# Designing a minibinder for an Azospirillum transcriptional regulator

How can a small helical protein cover a patch of alanine, valine and methionine while also satisfying the charged groups around it? Nonpolar surfaces need a close fit, whereas glutamates and arginines need water or a suitable partner. This is the problem posed by a site on our target, a putative transcriptional regulator (modular protein) from Azospirillum.

Target sequence, possibly one domain of the protein: MTAIRSTEKMPNDRKDVITPAQCRAGRGLVRMSQEQLAEAAEVGEKTIADFERESGRQLHIRTLRALRAALEAAGVEIIPENGGGEGVRLKKDRPKEADVI

Starting minibinder, 88 residues: SAEEVLKEVAKEVQKKGGLPYNIIFIIMLIILKKLRRGKIEVRNAEELEKLFDKELEGMSLDEEEKKEIKKILKKDAEEFERRLKEAQ

Predicted complex (target, then binder):
Amino acid sequence: MTAIRSTEKMPNDRKDVITPAQCRAGRGLVRMSQEQLAEAAEVGEKTIADFERESGRQLHIRTLRALRAALEAAGVEIIPENGGGEGVRLKKDRPKEADVI
Amino acid sequence: SAEEVLKEVAKEVQKKGGLPYNIIFIIMLIILKKLRRGKIEVRNAEELEKLFDKELEGMSLDEEEKKEIKKILKKDAEEFERRLKEAQ
Repeated sequence: MTAIRSTEKMPNDRKDVITPAQCRAGRGLVRMSQEQLAEAAEVGEKTIADFERESGRQLHIRTLRALRAALEAAGVEIIPENGGGEGVRLKKDRPKEADVI
Repeated sequence: SAEEVLKEVAKEVQKKGGLPYNIIFIIMLIILKKLRRGKIEVRNAEELEKLFDKELEGMSLDEEEKKEIKKILKKDAEEFERRLKEAQ
């Protein structure tokens, strides 16, 4: 018998993904070009450009996580929407060794 | 290998934190990714500095920021070369 699963939504797992605005702002904080983020995240540069332009292109969760990981490795903290609005800032605390190396 | 040595140096840079070190770290990560793919080779400090300068020119930084970053990078590149020679 095949188990039937309810449809899961992703809004409660926003810590795992970034928005186009967070991606644009995070890159700005650490001064990366779209090309540099593409190389660091191992994602296509056009994919990032389309994502940041909000072209309607939906990215795979793995791609969103890779973009986030590269920004976090560069010192960006991703702040999920939590009453105060979504955002980004430079980390004050030094992260432990990131898996991006 | 150059990849292994650069990874060690990059981890030490990451621990320092702050904007100049964050920028140095992300450029080192970019260079590491290219090394892993076989797209580039890095044999000494001068070659590492040239690769770094190329990436740095693509960043939204003023000249004072670039000067500070290059000064710090020079020491990291010399350490990279020293360790690379010891590993060979």

All structures and binding effects here are computational predictions, and none has been measured.

At the start, binder helix 2 lies across target M32, A40, A73 and A74 and pairs its positive charges with target E39 and E42. Helix 3 meets target Q36, while the following loop and helix 4 engage target R31. Below, residues belong to the binder unless marked as the target's. Each design is built from, and compared with, the best so far, which we call the working design.

## 1. K7W and R36M

K7 in helix 1 and R36 in helix 2 both become hydrophobic; neither has a lasting target contact. The design scores far below the start. The new side chains find no steady partner either, so the contacts do not explain the drop.

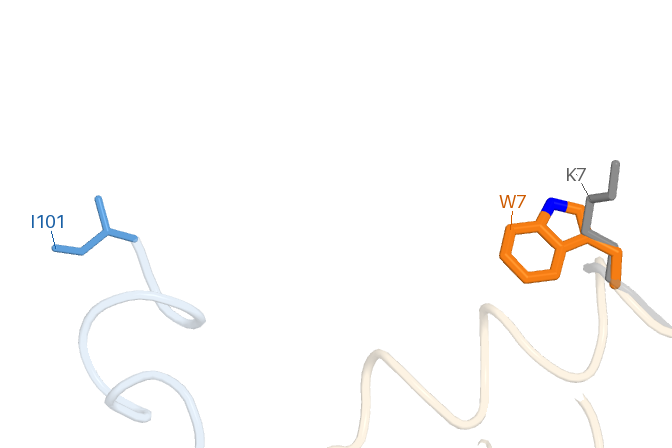
K7W near target I101, with the old side chain gray, the new one orange and the target residue blue. Throughout, dashed lines are the polar contacts of just the one model drawn; some don't hold up in repeat predictions, and the text doesn't count them.

## 2. R37V and E65D

R37 in helix 2 forms a salt bridge with target E39, and E65 in helix 4 forms one with target R31. Mutating both is expected to reduce affinity greatly, and the binder can no longer be placed reliably. Valine has no charge and aspartate has less reach than glutamate, so either mutation could be responsible.

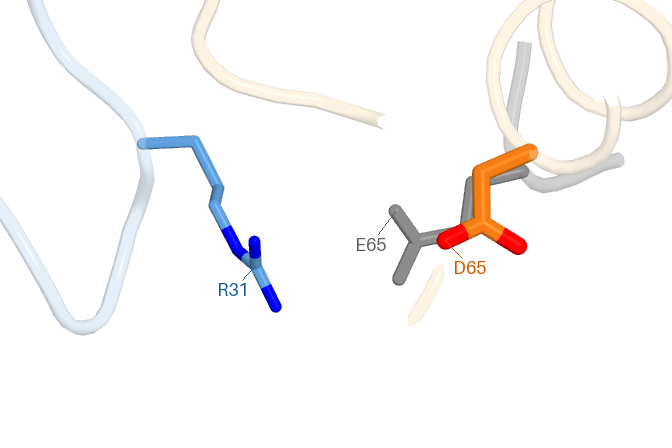
E65D beside target R31.

## 3. K16R and R36P

K16 in helix 1 hydrogen-bonds through its backbone to target R94, while R36 has no steady partner. This design ranks worse. Neither new residue holds a contact, although S60 gains a backbone-to-backbone hydrogen bond with target R31. The lost bond may matter, or proline may distort helix 2.

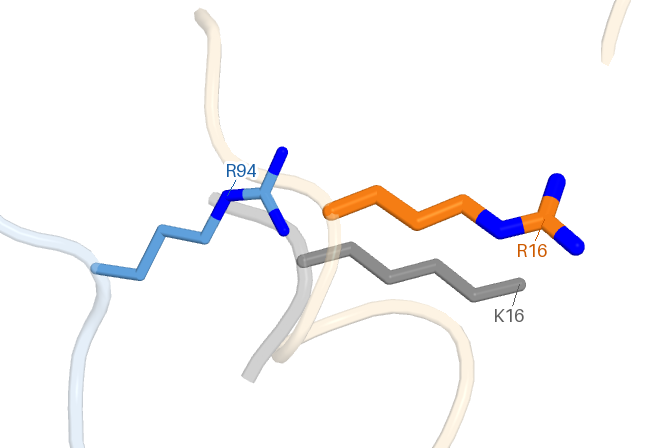
K16R beside target R94.

## 4. K11H and G58K

K11 in helix 1 has no regular contact, and G58 in helix 3 only grazes target S33 and Q36. The pair is predicted to boost binding, and this becomes the working design.

K58 packs against target E35 and forms a salt bridge with it, while H11 stays unengaged. Elsewhere, Q14 gains a hydrogen bond to the backbone of target A73, I26 reaches target V30, and L29 replaces I30 against target A40. The new charge pair is a plausible cause, though this design alone cannot separate the two mutations.

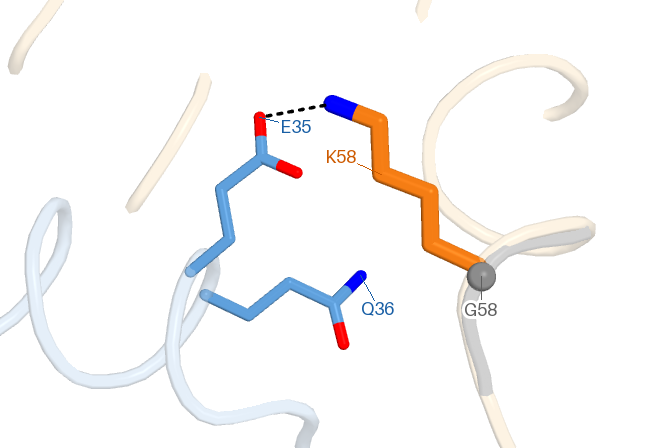
G58K with target E35 and Q36.

## 5. K15R and N22L

K15 in helix 1 brushes target R94, and N22 in helix 2 rests on target A74. The design ranks about the same and is not kept. R15 remains marginal, and L22 only skims target V30, A74 and L90. F25 trades target A73 for target P95, one of several gains and losses that may cancel out.

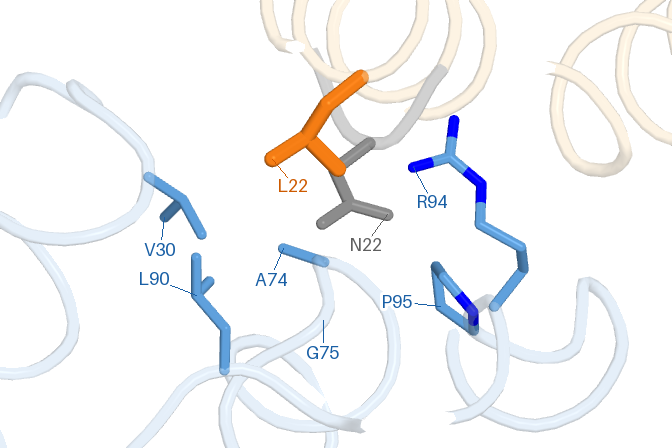
N22L among target V30, A74, L90 and P95.

## 6. K33M

K33 in helix 2 lies against target E42 and forms a salt bridge with it. With methionine here, the design is predicted to bind worse. M33 makes only glancing contact with target A40, and Q14, N22 and F25 lose contacts with target A73 and A74. Methionine is long and flexible like lysine, which points to the missing charge as the likely cause.

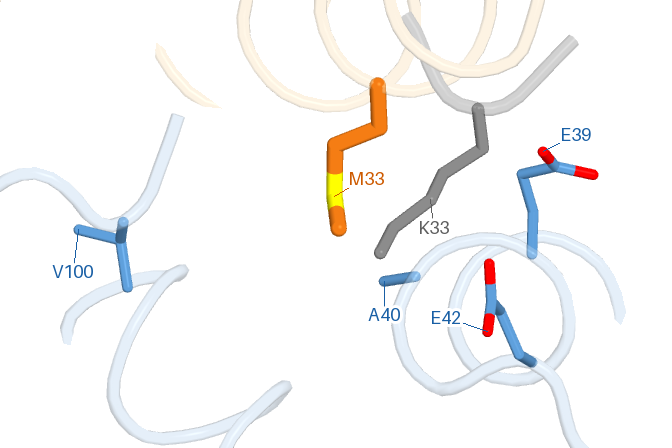
K33M with target E39, A40, E42 and V100.

## 7. H11K and M59F

H11, which has no steady partner, returns to lysine, and M59, a loop residue resting on target R31, becomes aromatic. The result ranks far worse.

K11 grazes target I101, and F59 contacts target R31, M32 and Q36. However, R37 loses its salt bridge to target E39, although K58 gains one. E55 also loses a hydrogen bond to target Q36 and sits near the like charge of target E39. The ring may gain its packing at the expense of these polar pairings, but the reversion could contribute too.

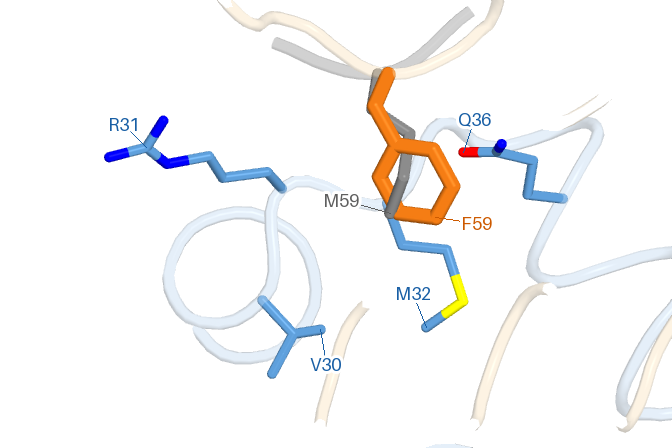
M59F with target V30, R31, M32 and Q36.

## 8. K7M and K33G

Two lysines change: K7, without a stable contact, and K33, paired with target E42. The mutations are predicted to diminish binding sharply. Neither replacement engages the target, and Q14, I26 and L29 each lose a contact. Glycine removes the salt bridge and may also loosen helix 2, though an effect of K7M cannot be excluded.

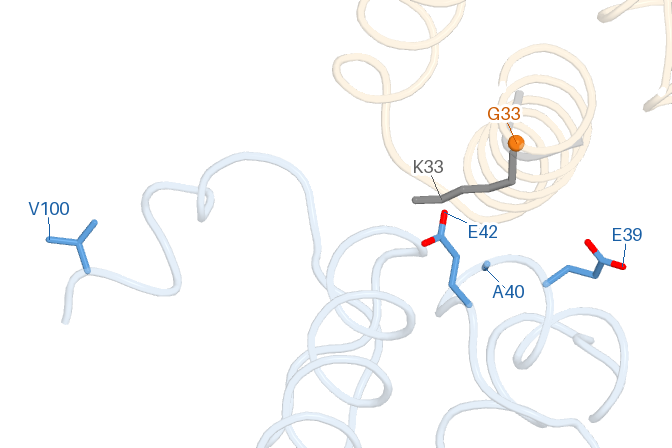
K33G with target E39, A40, E42 and V100.

## 9. K58L

K58, the salt-bridge partner of target E35, now changes alone. The design scores below the working design. L58 packs against target Q36 instead, suggesting that nonpolar contact cannot replace the charge pair. This supports a role for the lysine in design 4.

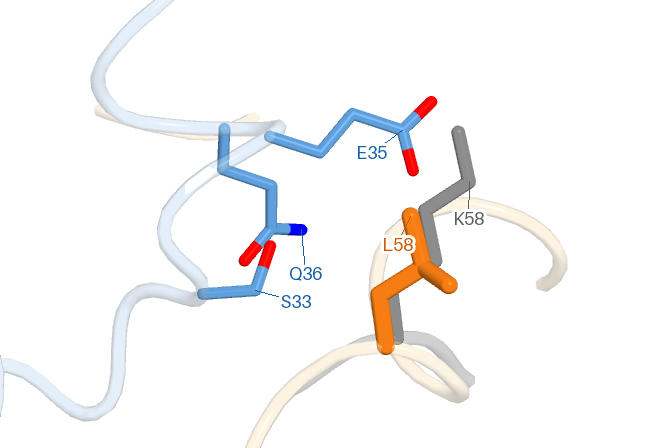
K58L with target S33, E35 and Q36.

## 10. N22V and E55Q

N22 contacts target A74, and E55 in helix 3 hydrogen-bonds to target Q36 through both backbone and side chain. Together the mutations are expected to reduce affinity. Q55 keeps those bonds and adds one to target E39, while V22 packs against target V30. Both Q14 and F25 let go of target A73, a loss that may outweigh the added contacts.

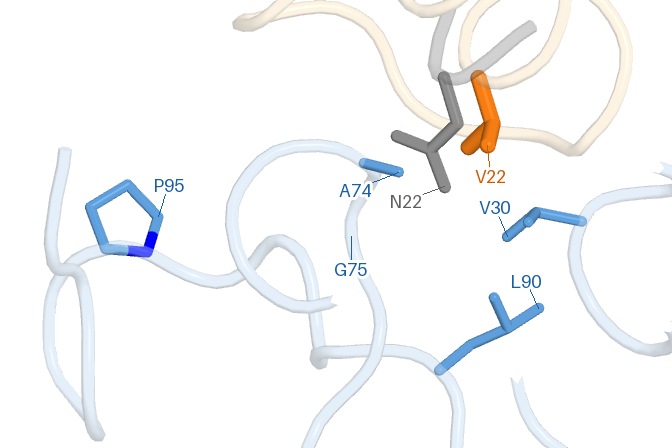
N22V among target V30, A74, L90 and P95.

## 11. L29M and K58Q

L29 in helix 2 sits against target A40, and K58 pairs with target E35. This design is predicted to bind far worse. M29 has no steady contact, and Q58 merely brushes target S33, E35 and Q36. A nonpolar contact and a salt bridge disappear together, and both losses may count.

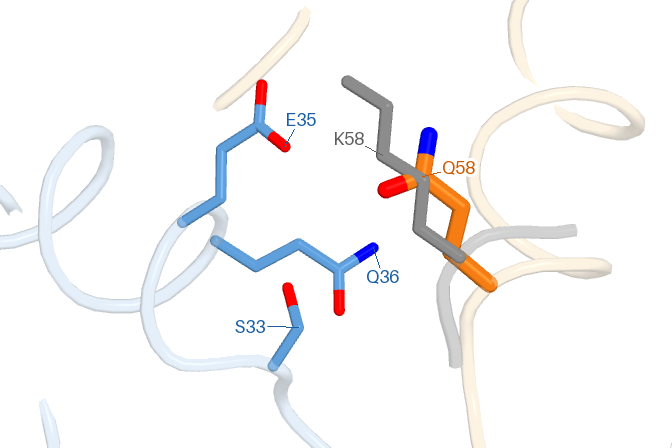
K58Q with target S33, E35 and Q36.

## 12. E55D and M59Q

E55, hydrogen-bonded to target Q36, is shortened, and M59, lying on target R31, becomes polar. The design ranks far worse. No trustworthy binding geometry emerges, so we can only infer that aspartate lacks the reach or that glutamine substitutes poorly for a nonpolar chain.

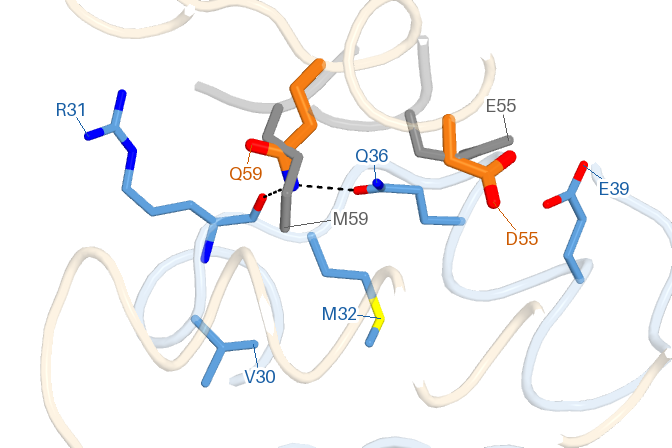
M59Q and E55D with target R31, M32, Q36 and E39.

## 13. M59W

Here only M59 changes, exchanging the flexible chain against target R31 for a broad double ring. The mutation is predicted to diminish binding greatly, and the binder's placement becomes uncertain. Taken with design 7, this suggests that the loop accommodates rigid aromatic bulk poorly.

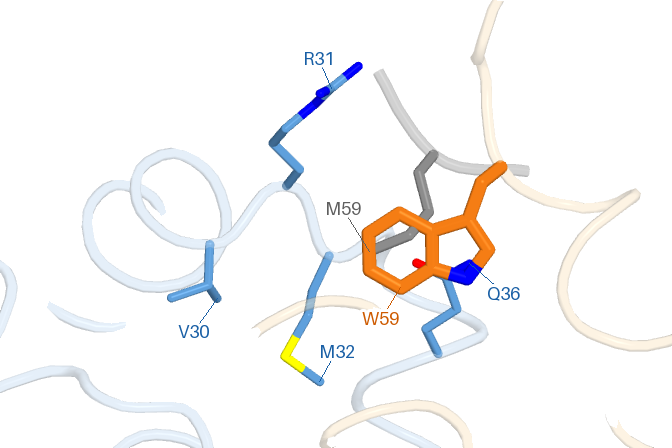
M59W with target V30, R31, M32 and Q36.

## 14. I30V

I30 in helix 2 packs against target Q36 and E39; valine is similarly branched but one carbon smaller. The mutation is expected to enhance affinity and joins the working design.

Binder V30 keeps both contacts. In addition, K33 and K34 now pack against target E39, and binder K39, in a loop, forms a salt bridge with it. The smaller side chain probably lets these lysines settle around the glutamate.

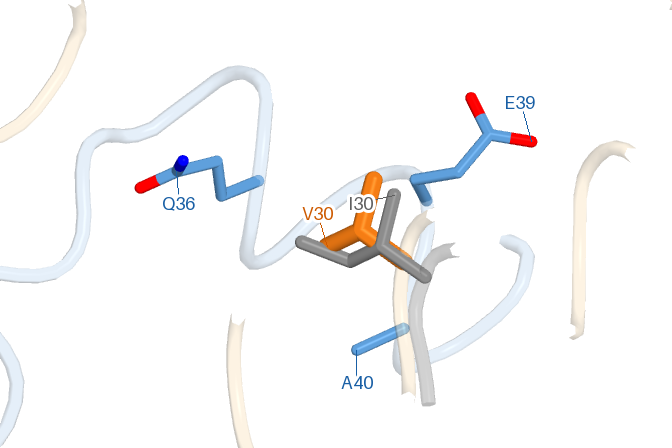
I30V with target Q36, E39 and A40.

## 15. K16Y and L61Q

K16 by now has no steady contact, while L61 in the loop lies against target R31. The design scores below the working design. Y16 only skims target R94, Q61 holds no contact, and K58 loses its packing on target E35. Removing leucine's nonpolar support for the arginine is a reasonable explanation, although it is not tested alone.

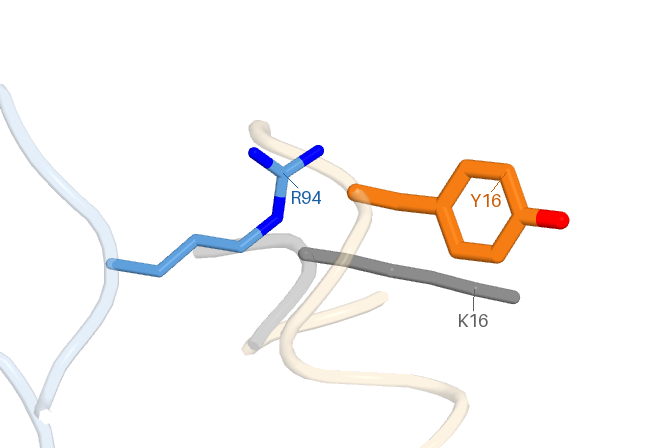
K16Y beside target R94.

## 16. P20K and D53L

Neither P20 in helix 2 nor D53 in helix 3 touches the target consistently. The design ranks better, and both mutations are carried forward. The new residues also lack steady contacts, while L19 loses its packing on target L90 and N22 a hydrogen bond to the backbone of target A74. The contacts therefore do not explain the gain. Lysine and leucine generally suit helices better than proline and aspartate, so the binder's own fold may benefit.

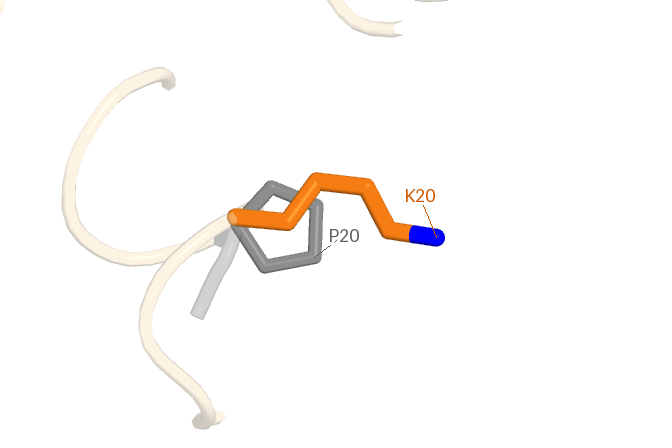
P20K, with no target residue close enough to be drawn.

## 17. L19W and K33L

L19 in helix 2 lightly touches target L29, V30 and R31. K33 packs against target E39, A40 and E42, forms a salt bridge with the last, and hydrogen-bonds to the backbone of target V100. Replacing both is expected to reduce affinity greatly.

The binder shifts on the target: W19 has no steady partner, L33 retains only target A40, and several contacts with target A73 and A74 are lost. This fits the earlier evidence for lysine at position 33, though the tryptophan may add to the cost.

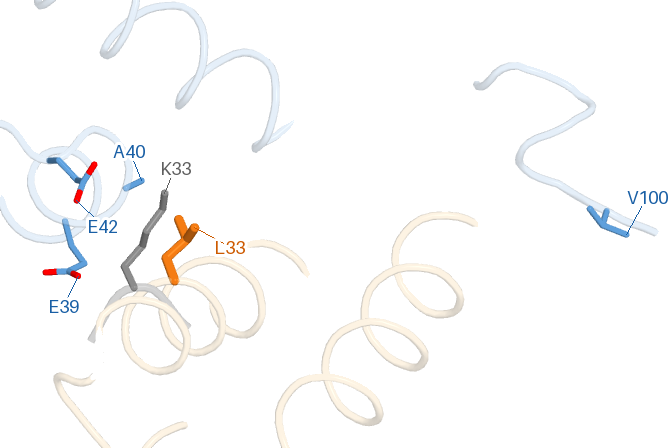
K33L with target E39, A40, E42 and V100.

## What the target wants from a binder

The best design overall is design 16, which carries K11H, P20K, I30V, D53L and G58K. It ranks far better than the start, and its interface is predicted with confidence.

Final sequence: SAEEVLKEVAHEVQKKGGLKYNIIFIIMLVILKKLRRGKIEVRNAEELEKLFLKELEKMSLDEEEKKEIKKILKKDAEEFERRLKEAQ

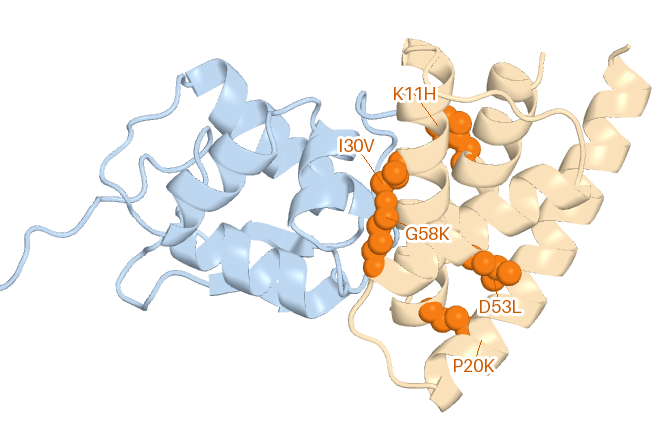
The final complex, with the target pale blue, the binder pale orange and the side chains that differ from the start as orange spheres.

The predictions favor a nonpolar face on helix 2. In the final model, F25 covers target A73, A74 and I101, I26 meets target V30, M32 and A74, and L29 rests on target A40 and V100. At position 30, valine is preferred to isoleucine. The polar Q14 and N22 border this face, contacting target A73 and A74 respectively.

The target's glutamates favor long, positively charged partners. Single mutations support lysine at position 33, facing target E42, and at position 58, facing target E35. K34, R37 and K39 gather around target E39. Nearby, E55 hydrogen-bonds to target Q36, while target R31 receives nonpolar packing from M59 and L61, a backbone hydrogen bond from S60 and a salt bridge from E65.

The predictions argue against neutral residues at positions 33 and 58 and aromatic bulk at 59. Less certainly, because the evidence comes from paired mutations, they also disfavor shortening E55 or E65, removing the charge of R37, making M59 or L61 polar, and putting glycine or proline within helix 2.